# A nanobody against a Rhodococcus RES domain protein

The nanobody covers a surface of helices, strands and loops on a RES domain-containing protein from Rhodococcus.

Target: MGAYNGNSANIDTIAAGTPVWRVHWTSSAYRPNVFNRSNIAPWVDARTLDTRTSALPVQGRFEPVHDRAVCPGGAALGGYLYLGLSVGAVVAEGILRGQDIPPDLIIRKRLLAGKSLAQLVLDDDVEVAVLDGQRNLIRLGQDASLTACTWRDYGKTRRIATDILTNTPAAHGLRYECRHGRNELALMLIDGRAVPALTVVRSAPLEHPSGTSAPVTPADGPGMR

Starting nanobody: QVQLQESGGGLVQPGGSLRLSCAASGSLSNALAVGWYRQAPGKQREPVAISLASGAIFYAEPVKGRFTISRDNAQNKVYLQMNSLKPEDTAVYYCWLVSYSTLRESWGQGTQVTVSS

Folding the sequences together gives this model.
Amino acid sequence: MGAYNGNSANIDTIAAGTPVWRVHWTSSAYRPNVFNRSNIAPWVDARTLDTRTSALPVQGRFEPVHDRAVCPGGAALGGYLYLGLSVGAVVAEGILRGQDIPPDLIIRKRLLAGKSLAQLVLDDDVEVAVLDGQRNLIRLGQDASLTACTWRDYGKTRRIATDILTNTPAAHGLRYECRHGRNELALMLIDGRAVPALTVVRSAPLEHPSGTSAPVTPADGPGMR
Amino acid sequence: QVQLQESGGGLVQPGGSLRLSCAASGSLSNALAVGWYRQAPGKQREPVAISLASGAIFYAEPVKGRFTISRDNAQNKVYLQMNSLKPEDTAVYYCWLVSYSTLRESWGQGTQVTVSS
């Protein structure tokens, strides 16, 4: 993974009325359109994040780094919300994050137990820094490893994303390719700048609700995957 | 790899109806989600109707009340009943699914629907 070169990102606009999608815990105390401000460490050490051994769900790829010693502008970015531009994007991301693909169907259904799919809509146009496509990444001194690396590199990806957003003041989030995706695009929006509200259109369980209860270990937090 | 083949497209007058059919090469009982997307000329591909394994159904707002998704797991078919068709429904319609086994999207080749007098 290369060093970020300090350039501003190219920006695209995602139009108001665009449907966006989110996988969330069915039992969550937070609605799926609520930004996460509570799971952002005030400072982040890449070594700490790379050695994480707990089942902590807060270690996403692009969450803003608030530690001023690491990312001077990061605290101003505020909280975050992960979304997908397709159902496939959010379902694949929700299942494959932090785990290998299970060898049988029962294990995969258990990974989805207690999770719901939310359909949301953007209330206003949202401008995003574009990290999808090789040309857009090259502009930033980056390559596909920024969006395709494992969680072991998330300390680096979070710093790079925070600095990109800091240097791209018109952006209210990132657009990027999902880890496994061809043309599967995801968003990470921030709320430290003026970000339009998102309306929850509907949320429903991913699998038949008569099955297994929610796993004991997952943290319940807003904006988390 | 699940293969998808759409049929039932064509030319129809405004206010008319069409029923799209999608044949899947694999079992739909192993699909996490199945549905229909569409792409109009000069526009991005957009979801139209999505049926989850849970039985929940999502519709795009412009088609609510006019379109109905259904599926027949025994025959491995997915349907889209389209009523009260409007010129703005003119698009290529794609069958789509997400499989438990691959966790990736599979797409059909598309079928053209044209709503014109």

All structures and binding outcomes here are computed predictions, not measurements. Numbering is sequential along each chain, with no antibody scheme. Each design is built on and compared with the running best, initially the starting nanobody. Changed residues belong to the binder, and the residues they touch to the target.

## CDR2, the strands and the neighbouring helices

Design 1 changes A to S at position 53, F to M at 58 and Y to S at 100. A53 grazes target L206, F58 covers W21, L117, Q119, R202 and A204, and Y100 lies against helical L105, K109 and L112. The combination is predicted to be damaging. S53 adds hydrogen bonds, but M58 loses Q119 and A204 and S100 leaves its helical partners, so lost packing may outweigh the gain.

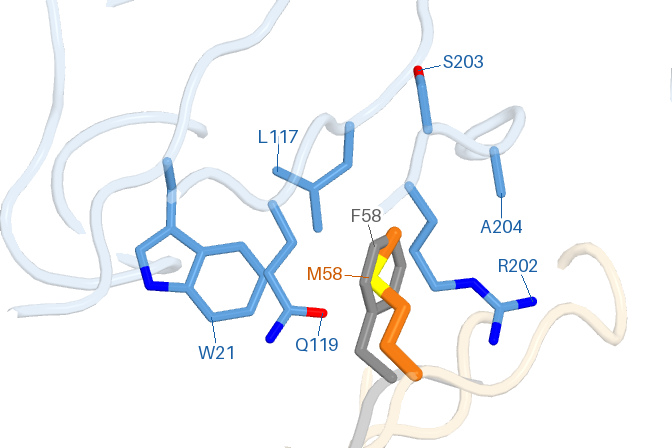
F to M at position 58 (old side chain gray, new orange), with target residues including W21, L117 and R202 in blue. These views use one predicted model apiece and draw its polar contacts as dashes; the text goes by what most predictions agree on, which may be fewer bonds.

Design 2 changes L to I at position 52, S to G at 54 and F to E at 58. L52 touches target L117 and L206, S54 hydrogen-bonds to the P205 backbone, and F58 covers the strands. This is predicted to be severely damaging, with no reliable placement of the binder. Glutamate plausibly suits the greasy patch around W21 poorly.

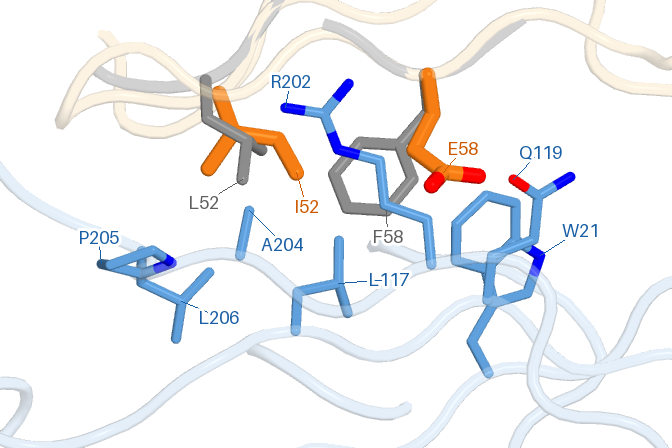
F to E at position 58 and L to I at 52, overlaid on the earlier pose near target W21, L117 and L206.

Design 3 changes L to H at position 32 in CDR1, which touches target V91 and L112, and L to Y at 52, beside L117 and L206. The predicted effect is strongly damaging, and the pose becomes uncertain. These hydrophobic sites may disfavor larger, more polar rings.

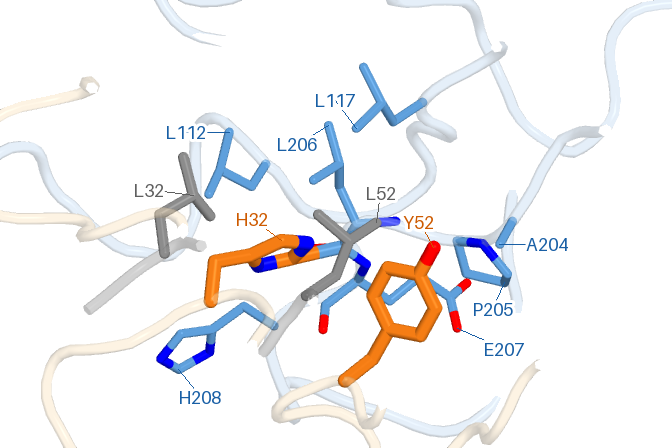
L to H at position 32 and L to Y at 52, with target L112, L117 and L206.

Design 4 changes L to R at position 52, Y to S at 59 and S to F at 101. L52 sits against target leucines, Y59 brushes Q119, and S101 skims I101 and R108. Together they are predicted to be very damaging. No dependable pose emerges, perhaps because arginine brings charge among the leucines.

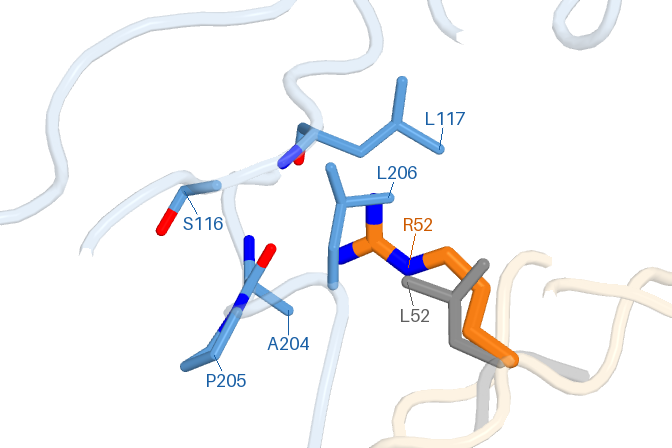
L to R at position 52, overlaid on the earlier pose beside target L117 and L206.

Design 5 changes A to P at position 56, Y to F at 100 and L to V at 103. A56 grazes target R202 and A204, Y100 meets L105, K109 and L112, and L103 touches I95 and L96. The set is predicted to be strongly damaging. F100 keeps L112 and V103 reaches V91, A92 and I107, but the binder shifts. The cost may lie in CDR2, where L52 loses target L117 and S54 its backbone bond to L206.

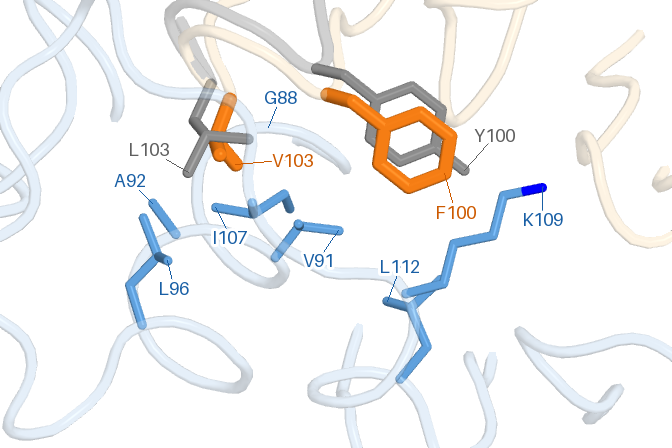
Y to F at position 100 and L to V at 103, with target V91, I107 and L112.

Design 6 changes L to K at position 52, against target L117 and L206, and Y to G at 100, against the L112 helix. The pair is predicted to be severely damaging and leaves the pose unresolved. Burying a charge and removing a ring could both contribute.

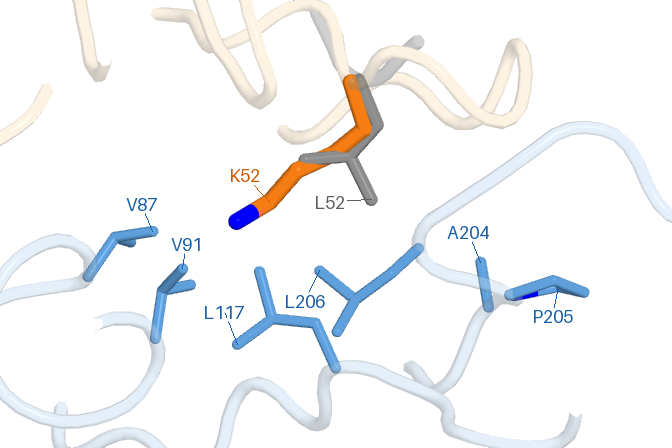
L to K at position 52, overlaid on the earlier pose near target V87, L117 and L206.

## CDR3 and the helical face

Design 7 changes S to D at position 101, which skims target I101 and R108, and T to S at 102, which has no stable partner. This is predicted to be advantageous and becomes the running best. D101 hydrogen-bonds through its backbone to R108, which S102 grazes and binder Y100 now touches. Aspartate may complement that arginine, though neither change is tested alone.

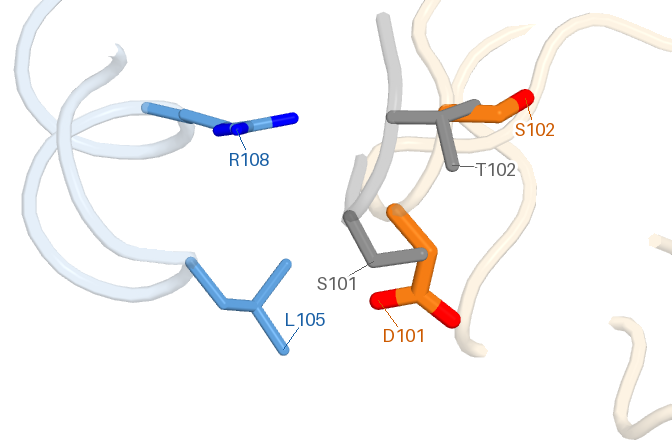
S to D at position 101 and T to S at 102, with target L105 and R108.

Design 8 changes I to V at position 50 and Y to F at 100. I50 rests on target W21, while Y100 lines the L112 helix and hydrogen-bonds to E207. The result is predicted to be strongly damaging. V50 loses W21, and F100 retains only L112 and a backbone bond to R108. Trimming both side chains seems to loosen this pose.

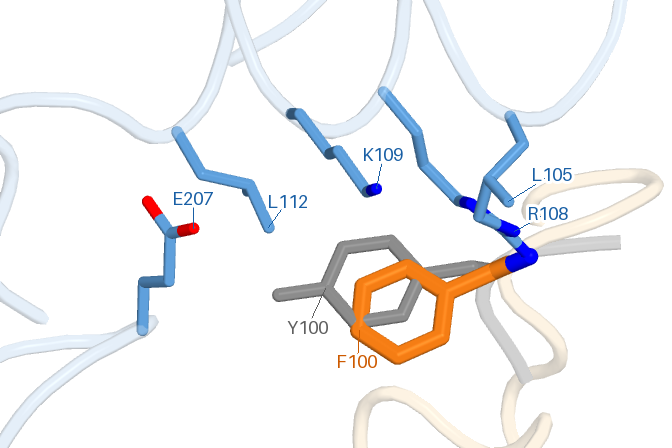
Y to F at position 100, with target R108, L112 and E207.

Design 9 changes W to E at position 96 and E to T at 105. W96 touches target V87, and E105 bonds to the G88 backbone near the like-charged E184. Predicted to be advantageous, both changes join the running best. E96 takes over the G88 bond, T105 lies against G88 and E184, and binder Y37 reaches S86. E96 also sits near E184, so better fit is a likelier explanation than charge relief alone.

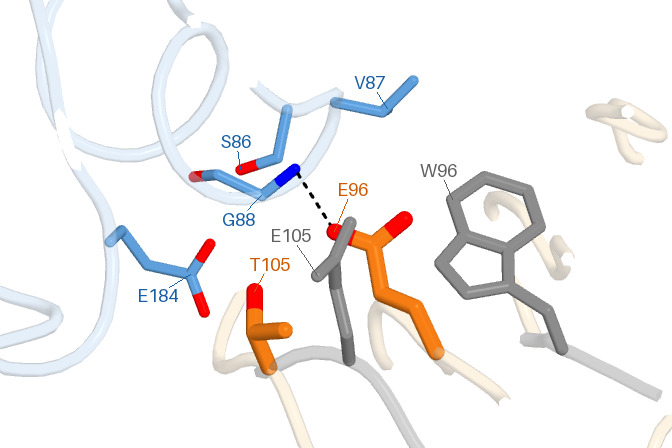
E to T at position 105 and W to E at 96, with target V87, G88 and E184.

Design 10 changes E to W at position 96, bonded to target G88, and L to G at 103, which touches L96, R108 and L112. The predicted effect is very damaging. W96 returns to V87, G103 makes only glancing contact, and binder Y37 loses S86 and V87. Both hydrogen bonding and packing probably suffer.

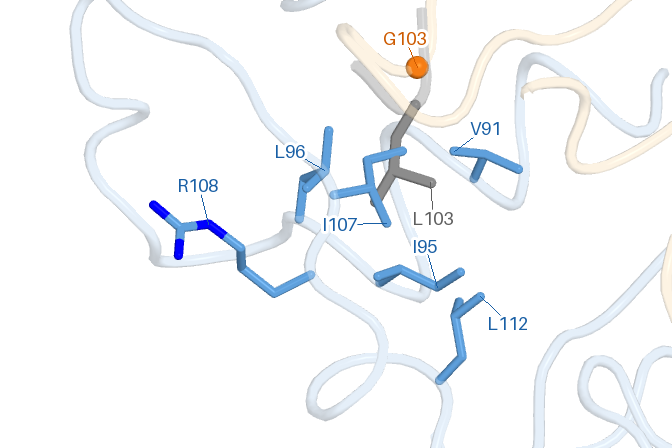
L to G at position 103, with target L96, R108 and L112.

## Across the strands and helices

Design 11 changes S to G at position 54, bonded to target P205, and F to G at 58, which covers W21, L117, Q119 and R202. This is predicted to be severely damaging. G54 has no lasting contact and G58 merely brushes Q119, which likely leaves the strand patch uncovered.

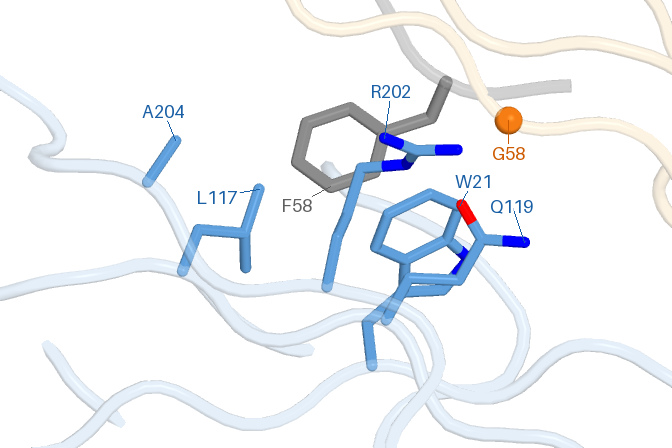
F to G at position 58, with target W21, L117, Q119 and R202.

Design 12 changes I to W at position 57, whose backbone bonds to target R202, and V to R at 98, which touches V87 and V91. The pair is predicted to be strongly damaging. W57 keeps the bond, while R98 leaves the valines for G88 and a salt bridge with E184. That bridge may be a poor trade for hydrophobic contact.

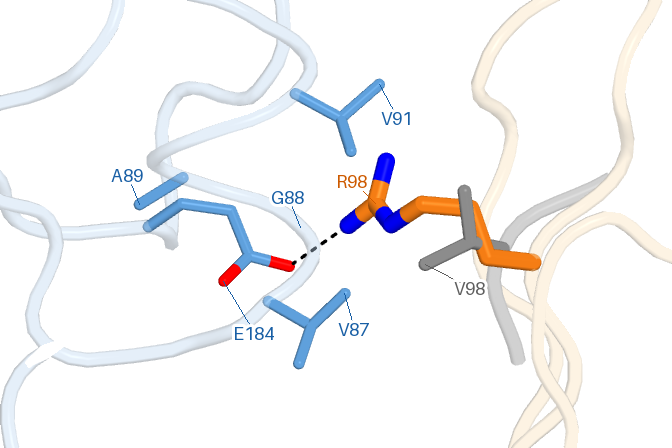
V to R at position 98, with target V87, V91 and E184.

Design 13 changes L to F at position 32, L to Y at 52 and Y to V at 100. L32 touches target L112 and L206, L52 touches L117, and Y100 touches L112. Predicted to be very damaging, the set yields no trustworthy pose. Rings may be too bulky for the leucine sites.

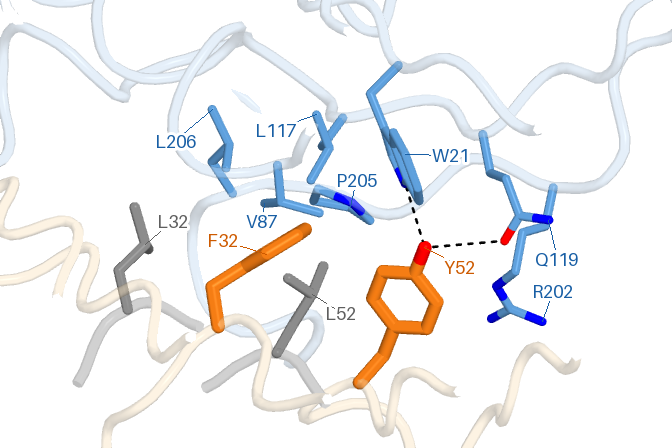
L to F at position 32 and L to Y at 52, with target V87, L117 and L206.

Design 14 changes F to W at position 58, on the target's W21 patch, and S to Y at 102, which lacks a steady partner. The outcome is predicted to be strongly damaging. W58 gains P19 but loses L117, and Y102 reaches I101, P102, P103 and R108. Binder Q44 loses L85 and R175, suggesting that added bulk unseats the framework.

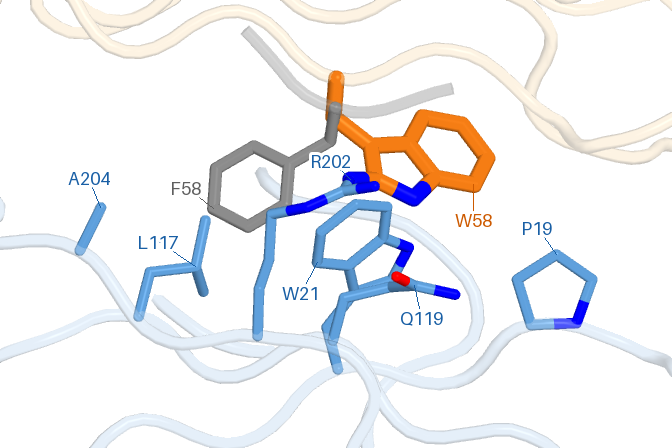
F to W at position 58, with target P19, W21 and L117.

Design 15 changes S to V at position 54, which bonds to target P205 and touches E207, and D to Y at 101, which grazes L105 and R108. These are predicted to be tolerated, with little difference either way, and the running best stays. V54 meets E207 and H208, and Y101 leans on R108, perhaps offsetting the lost bond.

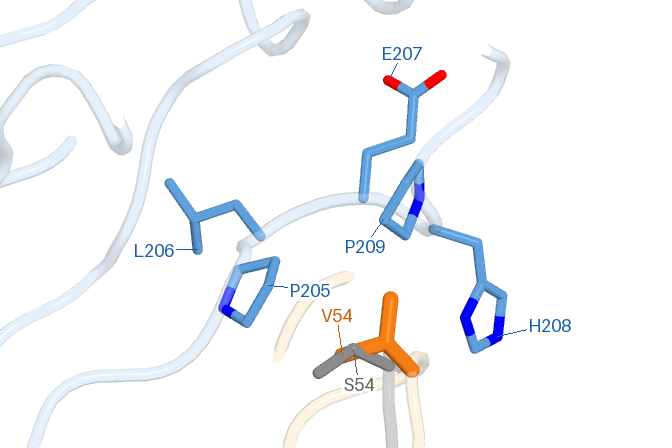
S to V at position 54, with target P205, E207 and H208.

Design 16 changes Y to F at position 59, whose backbone bonds to target Q119, and E to I at 96, bonded to G88. The predicted result is severely damaging. F59 keeps its bond, but I96 finds no stable partner, and binder Y37 and Q44 lose contacts. This points tentatively to position 96.

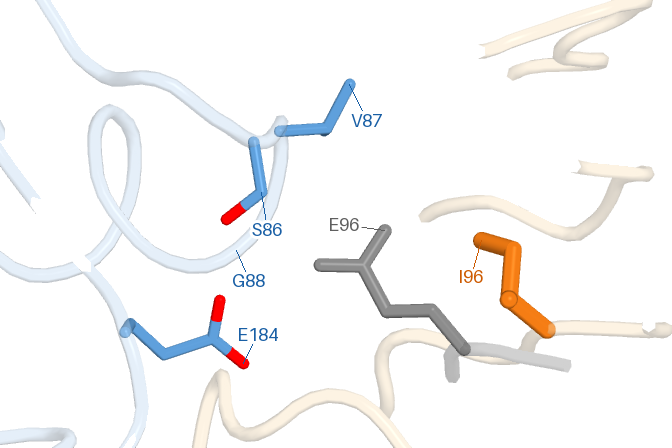
E to I at position 96, with target S86, G88 and E184.

Design 17 changes I to V at position 50, A to G at 53 and Y to F at 100. I50 touches target W21 and V87, the A53 backbone bonds to H208, and Y100 touches L112. The set is predicted to be advantageous and is carried forward. V50 keeps its partners, G53 loses H208, and F100 spans L105, R108 and L112. Design 8 shares two of these changes, so the reversal may reflect G53, the E96 and T105 background, or both.

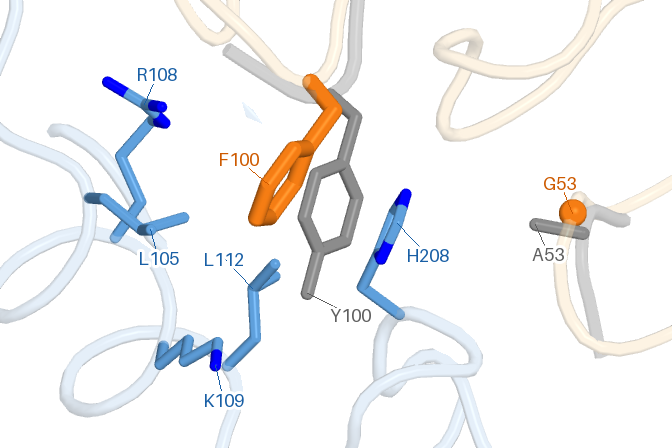
Y to F at position 100 and A to G at 53, with target L105, R108, L112 and H208.

## The whole interface

Design 17 is the overall best, predicted to bind far better than the start. It carries V50, G53, E96, F100, D101, S102 and T105.

Final nanobody: QVQLQESGGGLVQPGGSLRLSCAASGSLSNALAVGWYRQAPGKQREPVAVSLGSGAIFYAEPVKGRFTISRDNAQNKVYLQMNSLKPEDTAVYYCELVSFDSLRTSWGQGTQVTVSS

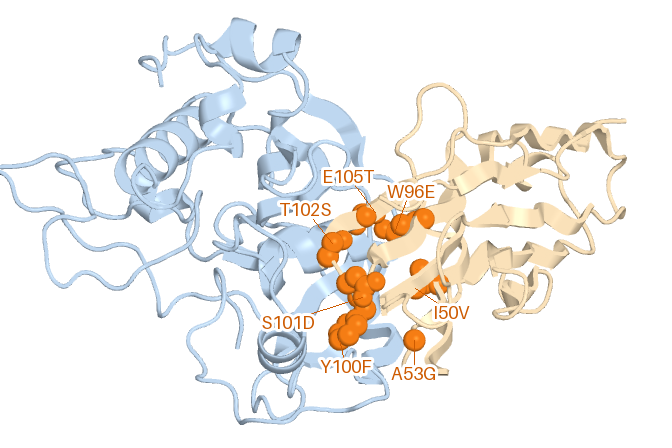
The final complex, with the target pale blue, the binder pale orange and side chains that differ from the start as orange spheres.

The predictions favor leucines at binder positions 32 and 52 against target L112, L117 and L206, and phenylalanine at 58 over the W21 patch. Along the helices, they favor aliphatic side chains at 98 and 103 and an aromatic ring at 100. Polar contacts complete the fit: glutamate at 96 bonds to the target G88 backbone, threonine at 105 sits beside E184, and aspartate at 101 forms a salt bridge with R108, although 54 and 101 accept some variation.

They disfavor charge or extra bulk at the hydrophobic positions 32, 52, 58 and 98, and glycine at 58, 100 or 103. Every design combines changes, so these preferences are inferences that can depend on the surrounding sequence.